The starting design is a 118-residue nanobody against the small ribosomal subunit protein uS11c from lamiids. Every structure and change in binding described here is a computational prediction, not an experimental observation.

Target sequence: MAKAIPRTGSRRNVRIGSRKSARRIPKGVIHVQASFNNTIVTVTDVRGRVVSWASAGTSGFKGTRRGTPFAAQTAATNAIHTVVDQGMQRAEVMIKGPGLGRDAALRAIRRSGILLTFVRDVTPMPHNGCRPPKKRRV

Starting nanobody: EVQLVESGGGLVQPGGSLTLSCAASGFTFSINIMAWYRQAPGKKRELVAGIDNTDNAKYMDSVKGRFTISRDNAKNSVYLQMNSLRAEDTAVYYCAAIVTDGLFGTYWGQGTLVTVSS

Numbering runs sequentially along each chain, without an antibody scheme. The nanobody lies across the target's strands and adjoining loops. Its Ile33, Leu47, Asp52 and Lys58 gather around target Val50 and Trp53. In its CDR3, Ile98 rests on target Ile40, Thr100 meets target His31 and Thr42, and Phe104 covers a patch including target Gln33, Met94 and Lys96. This design is the current lead as the comparisons begin.

What does V99Q do in CDR3?

Predicted binding stays about the same, so the change is dropped. The backbone of Val99 hydrogen-bonds to target Gln33, whereas glutamine only grazes that residue. Binder Ile98 also loses its packing against target Ile40, with no evident cost.

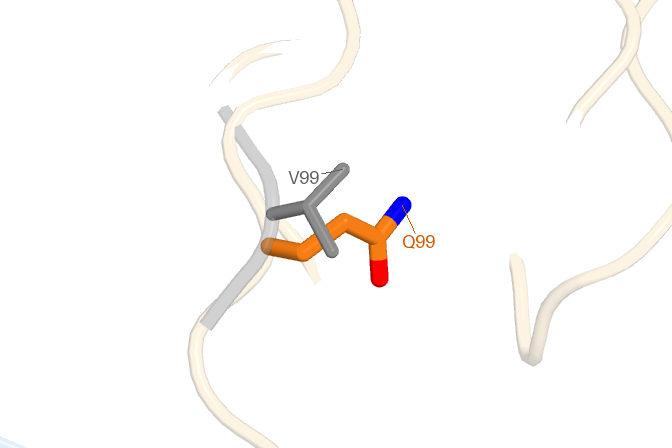
V99Q, with the old side chain gray and the new one orange; target residues, blue in close-ups, are too distant to be drawn. Each close-up shows one of several predicted models, with close polar atoms joined by dashes; the text counts only contacts that most of the models share.

What about T54G+T100P+L103G, spanning CDR2 and CDR3?

This mutant comes out level in the prediction and is set aside. Proline moves position 100 from target His31 and Thr42 to Thr44 and Val50. Position 54 gives up a faint contact with target Arg49, while Gly103 gains one with target Lys96. Binder Lys58, Ile98 and Phe104 each lose some contact.

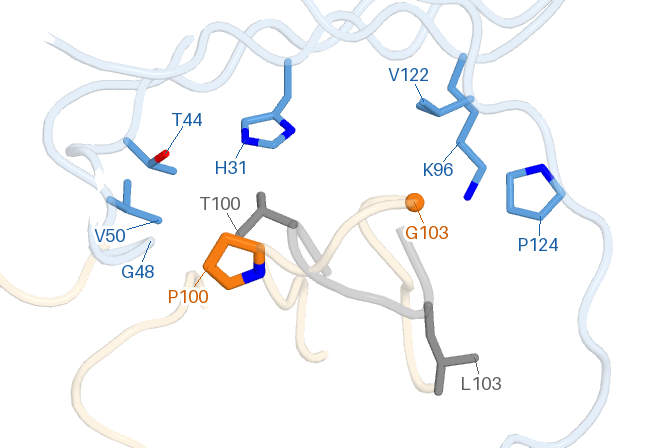
T100P+L103G, with target residues including His31, Thr44, Val50 and Lys96.

How does I31S fare in CDR1?

It is computed to be neutral and is not kept. Isoleucine and serine both merely brush target Gly48, so side-chain size seems to matter little here.

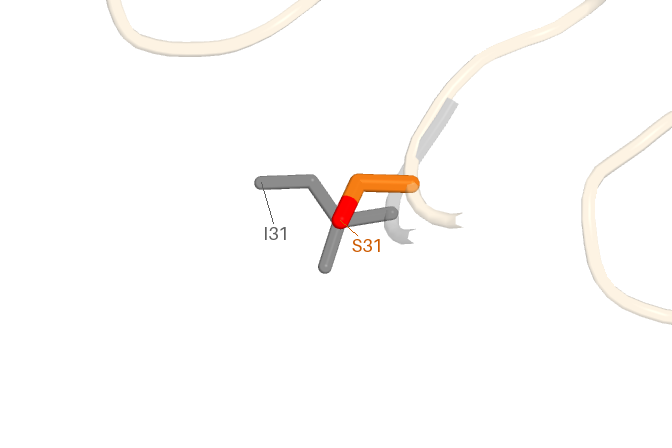
I31S, with no target residue near enough to be drawn.

What happens with G50I in CDR2?

It is predicted to impair binding and is rejected. Gly50 lies just within reach of target Trp53, and the mutant has no reliable placement on the target. A branched side chain may crowd the space that the tryptophan needs.

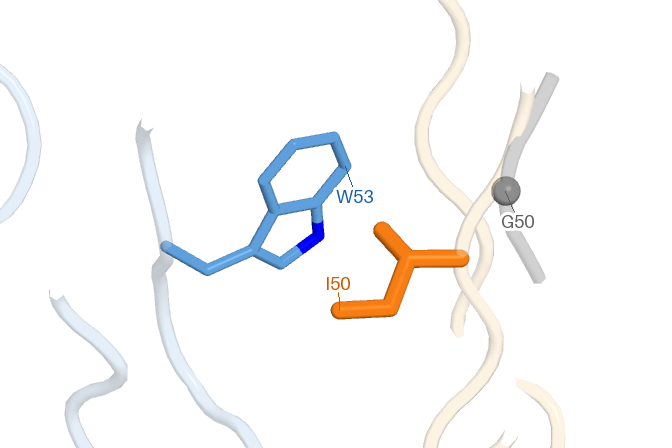
G50I beside target Trp53.

How does I31S+D52F+T100F, with a change in each CDR, compare?

The modelled interaction gets stronger, and this becomes the current lead. Where Asp52 meets only target Val50, Phe52 also reaches Val51 and Trp53. Phe100 keeps threonine's contacts with target His31 and Thr42 and adds Thr44, Gly48 and Val50. The nanobody shifts, Ser31 settles against target Arg49, and binder Lys58 trades its hydrogen bond to target Trp53 for contact with Ala54. The aromatic rings plausibly cover this largely uncharged surface better than small polar groups do, though no single change can be credited.

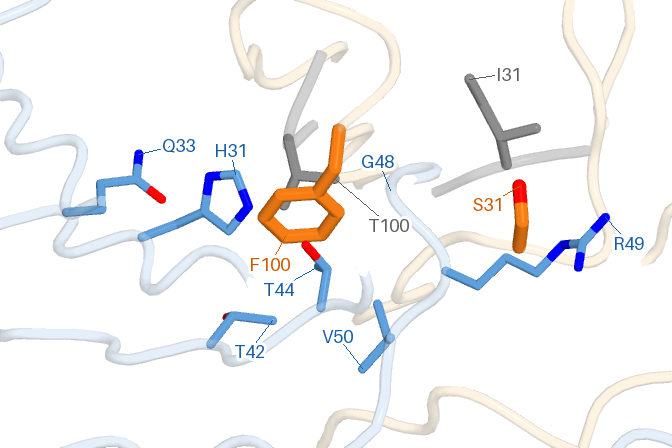
T100F+I31S, with target residues including His31, Thr42, Thr44, Arg49 and Val50.

What is the effect of G105S in CDR3?

It is computed to be unfavorable, so glycine stays. Gly105 lightly touches target Lys96, serine finds no lasting partner, and neighboring binder Phe104 loses contact with target Val122. Glycine may permit a loop shape that serine disturbs.

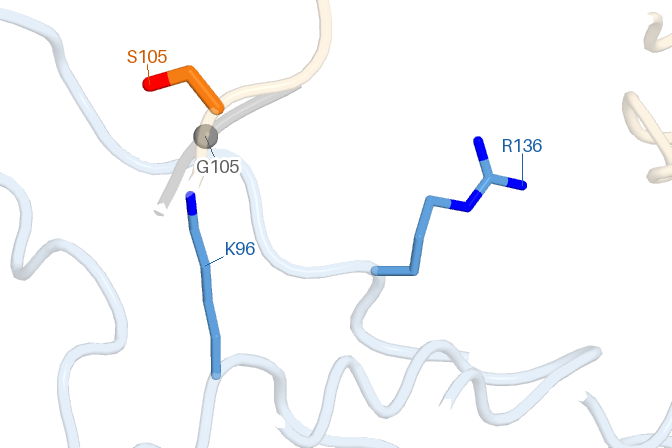
G105S with target Lys96 and Arg136.

What comes of I33R+F104A, in CDR1 and CDR3?

It comes out far behind in the prediction and is discarded, with no dependable bound structure. In the current lead, Ile33 sits against target Thr42, Val50 and Trp53, an awkward place for a long, charged arginine. Alanine also removes the ring covering target His31, Met94 and Lys96. Either change could contribute.

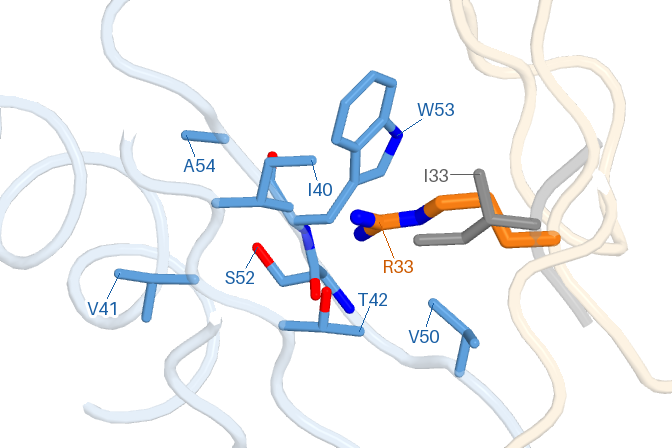
I33R laid onto the earlier design's pose, with target residues including Thr42, Val50 and Trp53.

And F52S+F100P, in CDR2 and CDR3?

The modelled interaction gets weaker, so both phenylalanines remain. Ser52 retains only target Val50. Pro100 contacts target His31 and Thr44, with a backbone hydrogen bond to the histidine, but loses Thr42, Gly48 and Val50. New hydrogen bonds from binder Asn53 and Asn56 apparently cannot replace the broad aromatic packing.

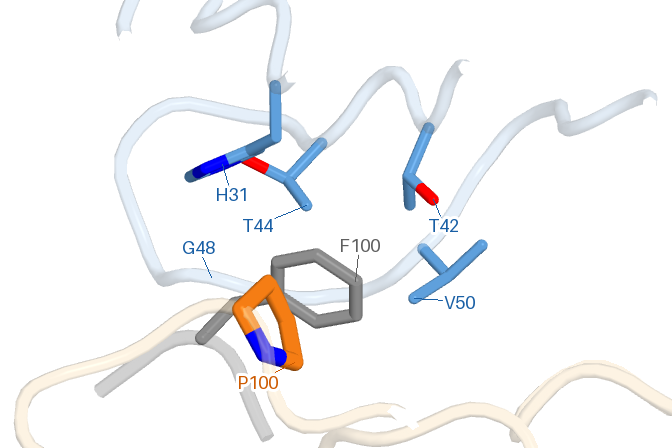
F100P with target His31, Thr42, Thr44, Gly48 and Val50.

Does I98L in CDR3 make a difference?

It is predicted to improve binding and is carried forward. In the current lead, Ile98 only skims target Gln33 and Ile40, whereas leucine packs against Ile40. Moving the branch farther from the backbone probably gives a better hydrophobic fit. The gain comes even though binder Phe104 loses its contact with target Gln33 and its backbone hydrogen bond to target Lys96.

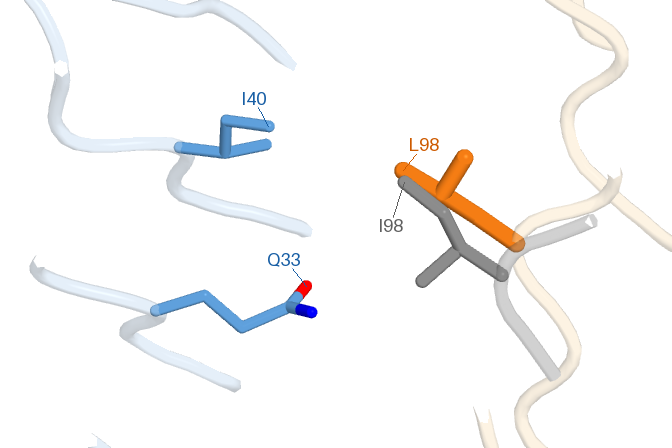
I98L with target Gln33 and Ile40.

What does D101N+L103G do in the same loop?

It comes out ahead in the prediction and becomes the current lead. Asp101 grazes target Arg47 and Gly48, while Asn101 has no stable contact, nor does either residue at 103. Binder Phe104, however, gains packing against target Val32, Gln33 and Met94. The benefit may be indirect, through the way the loop settles.

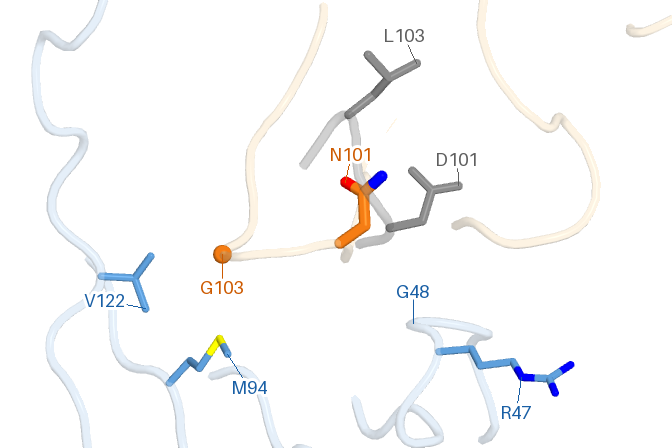
D101N+L103G with target Arg47, Gly48, Met94 and Val122.

How does S31D+D55N fare, in CDR1 and CDR2?

The modelled interaction is essentially unchanged, and the current lead stands. Like serine, Asp31 lies against target Arg49 and forms a backbone-to-backbone hydrogen bond with target Val50. A negative charge near the arginine brings no apparent advantage, and position 55 has no lasting contact in either form.

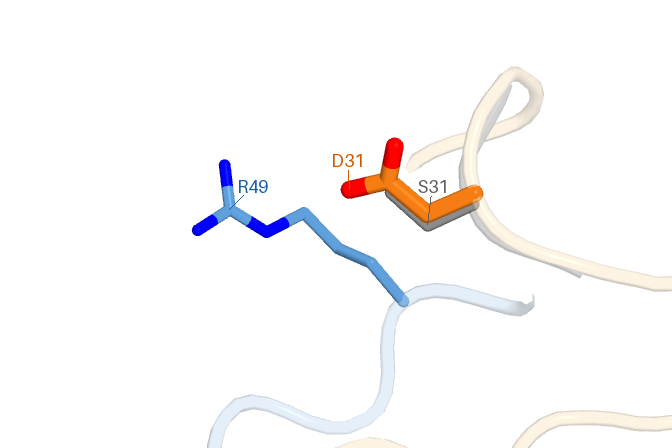
S31D beside target Arg49.

What follows from N56H+F104L+T106Q, in CDR2 and CDR3?

It is computed to be strongly unfavorable and is dropped. In the current lead, Asn56 hydrogen-bonds to target Trp53, Phe104 spans the patch around target Gln33 and Met94, and Thr106 brushes that same glutamine. The mutant cannot be placed with confidence, so its contacts cannot show which change is responsible.

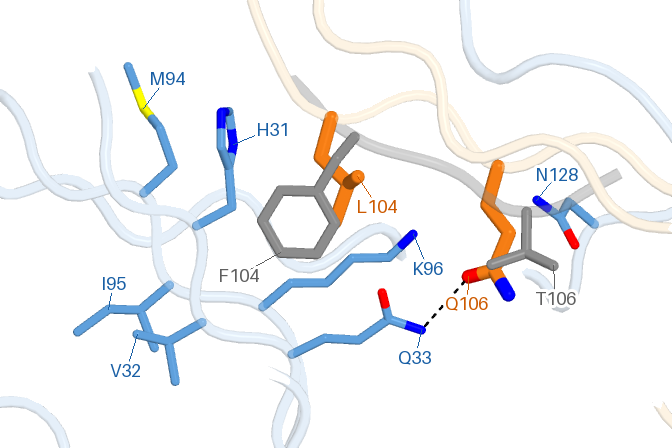
F104L+T106Q, with target residues including His31, Gln33, Met94 and Lys96.

What about I33M+F104Y, in CDR1 and CDR3?

It is predicted to impair binding greatly and is rejected, without a trustworthy pose. Methionine is longer and more flexible than isoleucine and may fit poorly against target Val50 and Trp53. Tyrosine adds a hydroxyl to the ring lying by target Met94 and Lys96. Both changes look conservative, and their effects cannot be separated.

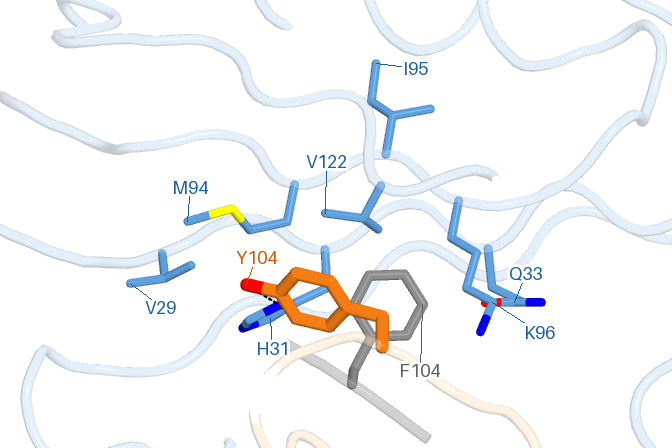
F104Y, with target residues including His31, Gln33, Met94 and Lys96.

How does F52S+F100G compare?

The modelled interaction gets much weaker, and the mutant is set aside. No convincing complex forms in the prediction once both rings around target Val50 are gone. Glycine lacks even the packing that proline supplies in the earlier Ser52 mutant, and may also loosen CDR3, although the two mutants have different parents.

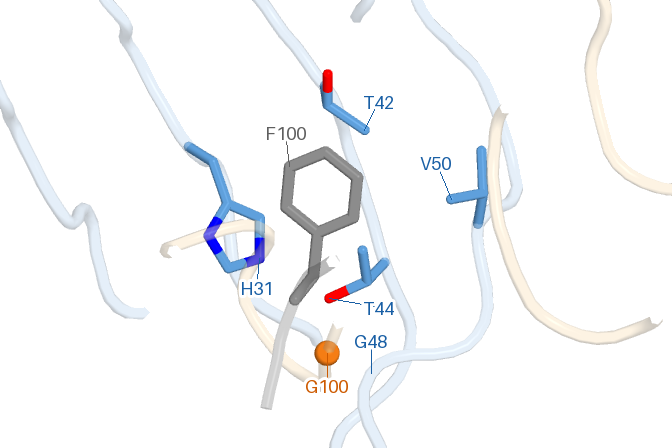
F100G laid onto the earlier design's pose, with target His31, Thr42, Thr44, Gly48 and Val50.

What does S31Q do in CDR1?

It comes out about even in the prediction, so serine stays. Glutamine preserves both the contact with target Arg49 and the main-chain hydrogen bond with target Val50. That bond needs no particular side chain, which may explain the tolerance.

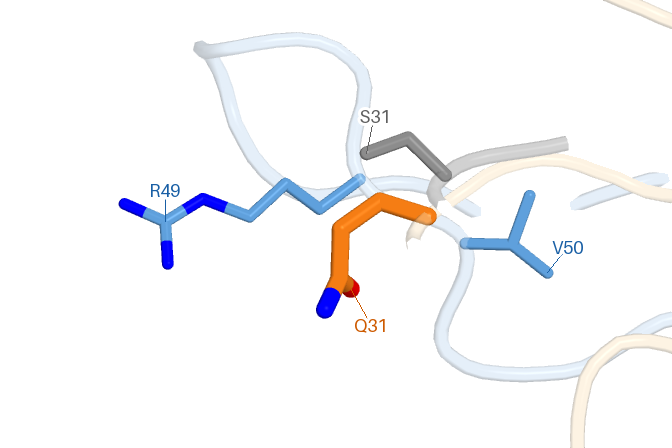
S31Q with target Arg49 and Val50.

What happens with S31T+F104S, in CDR1 and CDR3?

It is computed to be roughly neutral and is not adopted. Thr31 keeps serine's contacts. Ser104 loses the ring's packing against target His31, Val32, Gln33, Met94 and Lys96, but keeps the backbone hydrogen bond to Lys96 that is present again in the current lead. The contacts do not explain why this costs so little, but the result cautions against blaming earlier losses on position 104 alone.

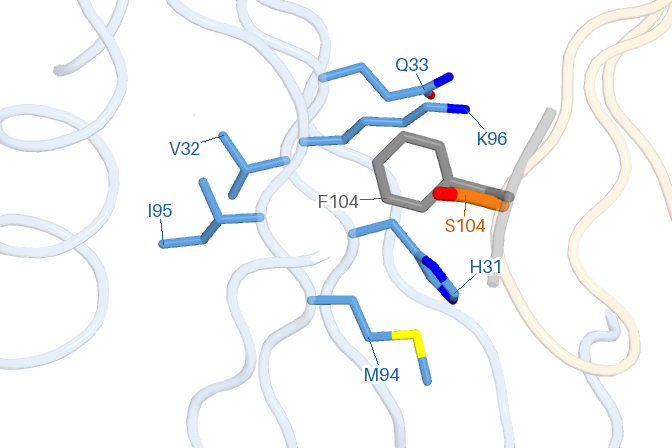
F104S, with target residues including His31, Gln33, Met94 and Lys96.

What is the effect of F100L+T106V in CDR3?

It comes out far behind in the prediction and is discarded, with its placement uncertain. Leucine may be unable to match the flat ring's coverage of target His31, Thr42, Thr44, Gly48 and Val50. Valine also removes a hydroxyl near target Gln33, so the cause remains open.

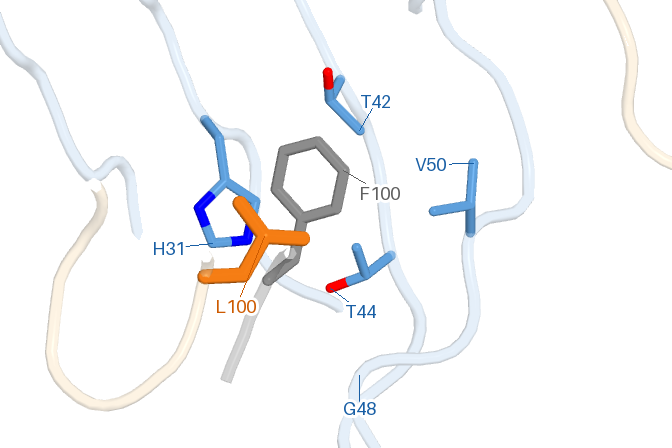
F100L with target His31, Thr42, Thr44, Gly48 and Val50.

Which design is best overall?

It carries I31S+D52F+I98L+T100F+D101N+L103G and comes out far ahead of the start in the prediction, with a confidently modelled interface.

Final nanobody: EVQLVESGGGLVQPGGSLTLSCAASGFTFSSNIMAWYRQAPGKKRELVAGIFNTDNAKYMDSVKGRFTISRDNAKNSVYLQMNSLRAEDTAVYYCAALVFNGGFGTYWGQGTLVTVSS

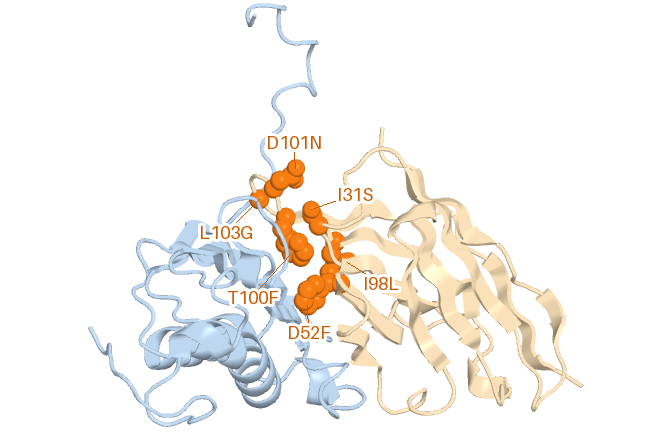
The whole final complex, with the target pale blue, the binder pale orange and side chains that differ from the start as orange spheres.

What does this target want from a binder?

The predictions favor hydrophobic cover around target Val50 and Trp53, extending to His31 and Thr44. Binder Ile33, Phe52 and Phe100 supply it, and leucine is preferred to isoleucine at binder position 98. Around this core, binder Leu47 and Lys58 rest on target Trp53 and Thr58, binder Asn56 hydrogen-bonds to that tryptophan, and binder Glu46 forms a salt bridge with target Arg66.

Elsewhere on the binder, the predictions favor glycine at 50 and 105, and Asn101 together with Gly103. Position 31 bonds through its backbone and accepts varied polar side chains. Phe104 packs broadly, yet serine is tolerated there alongside Thr31. The predictions argue against adding bulk at 50 or removing the rings at 52 and 100 together. They also suggest caution in replacing Ile33, Asn56 or Thr106, although those losses appear only in combination with other changes.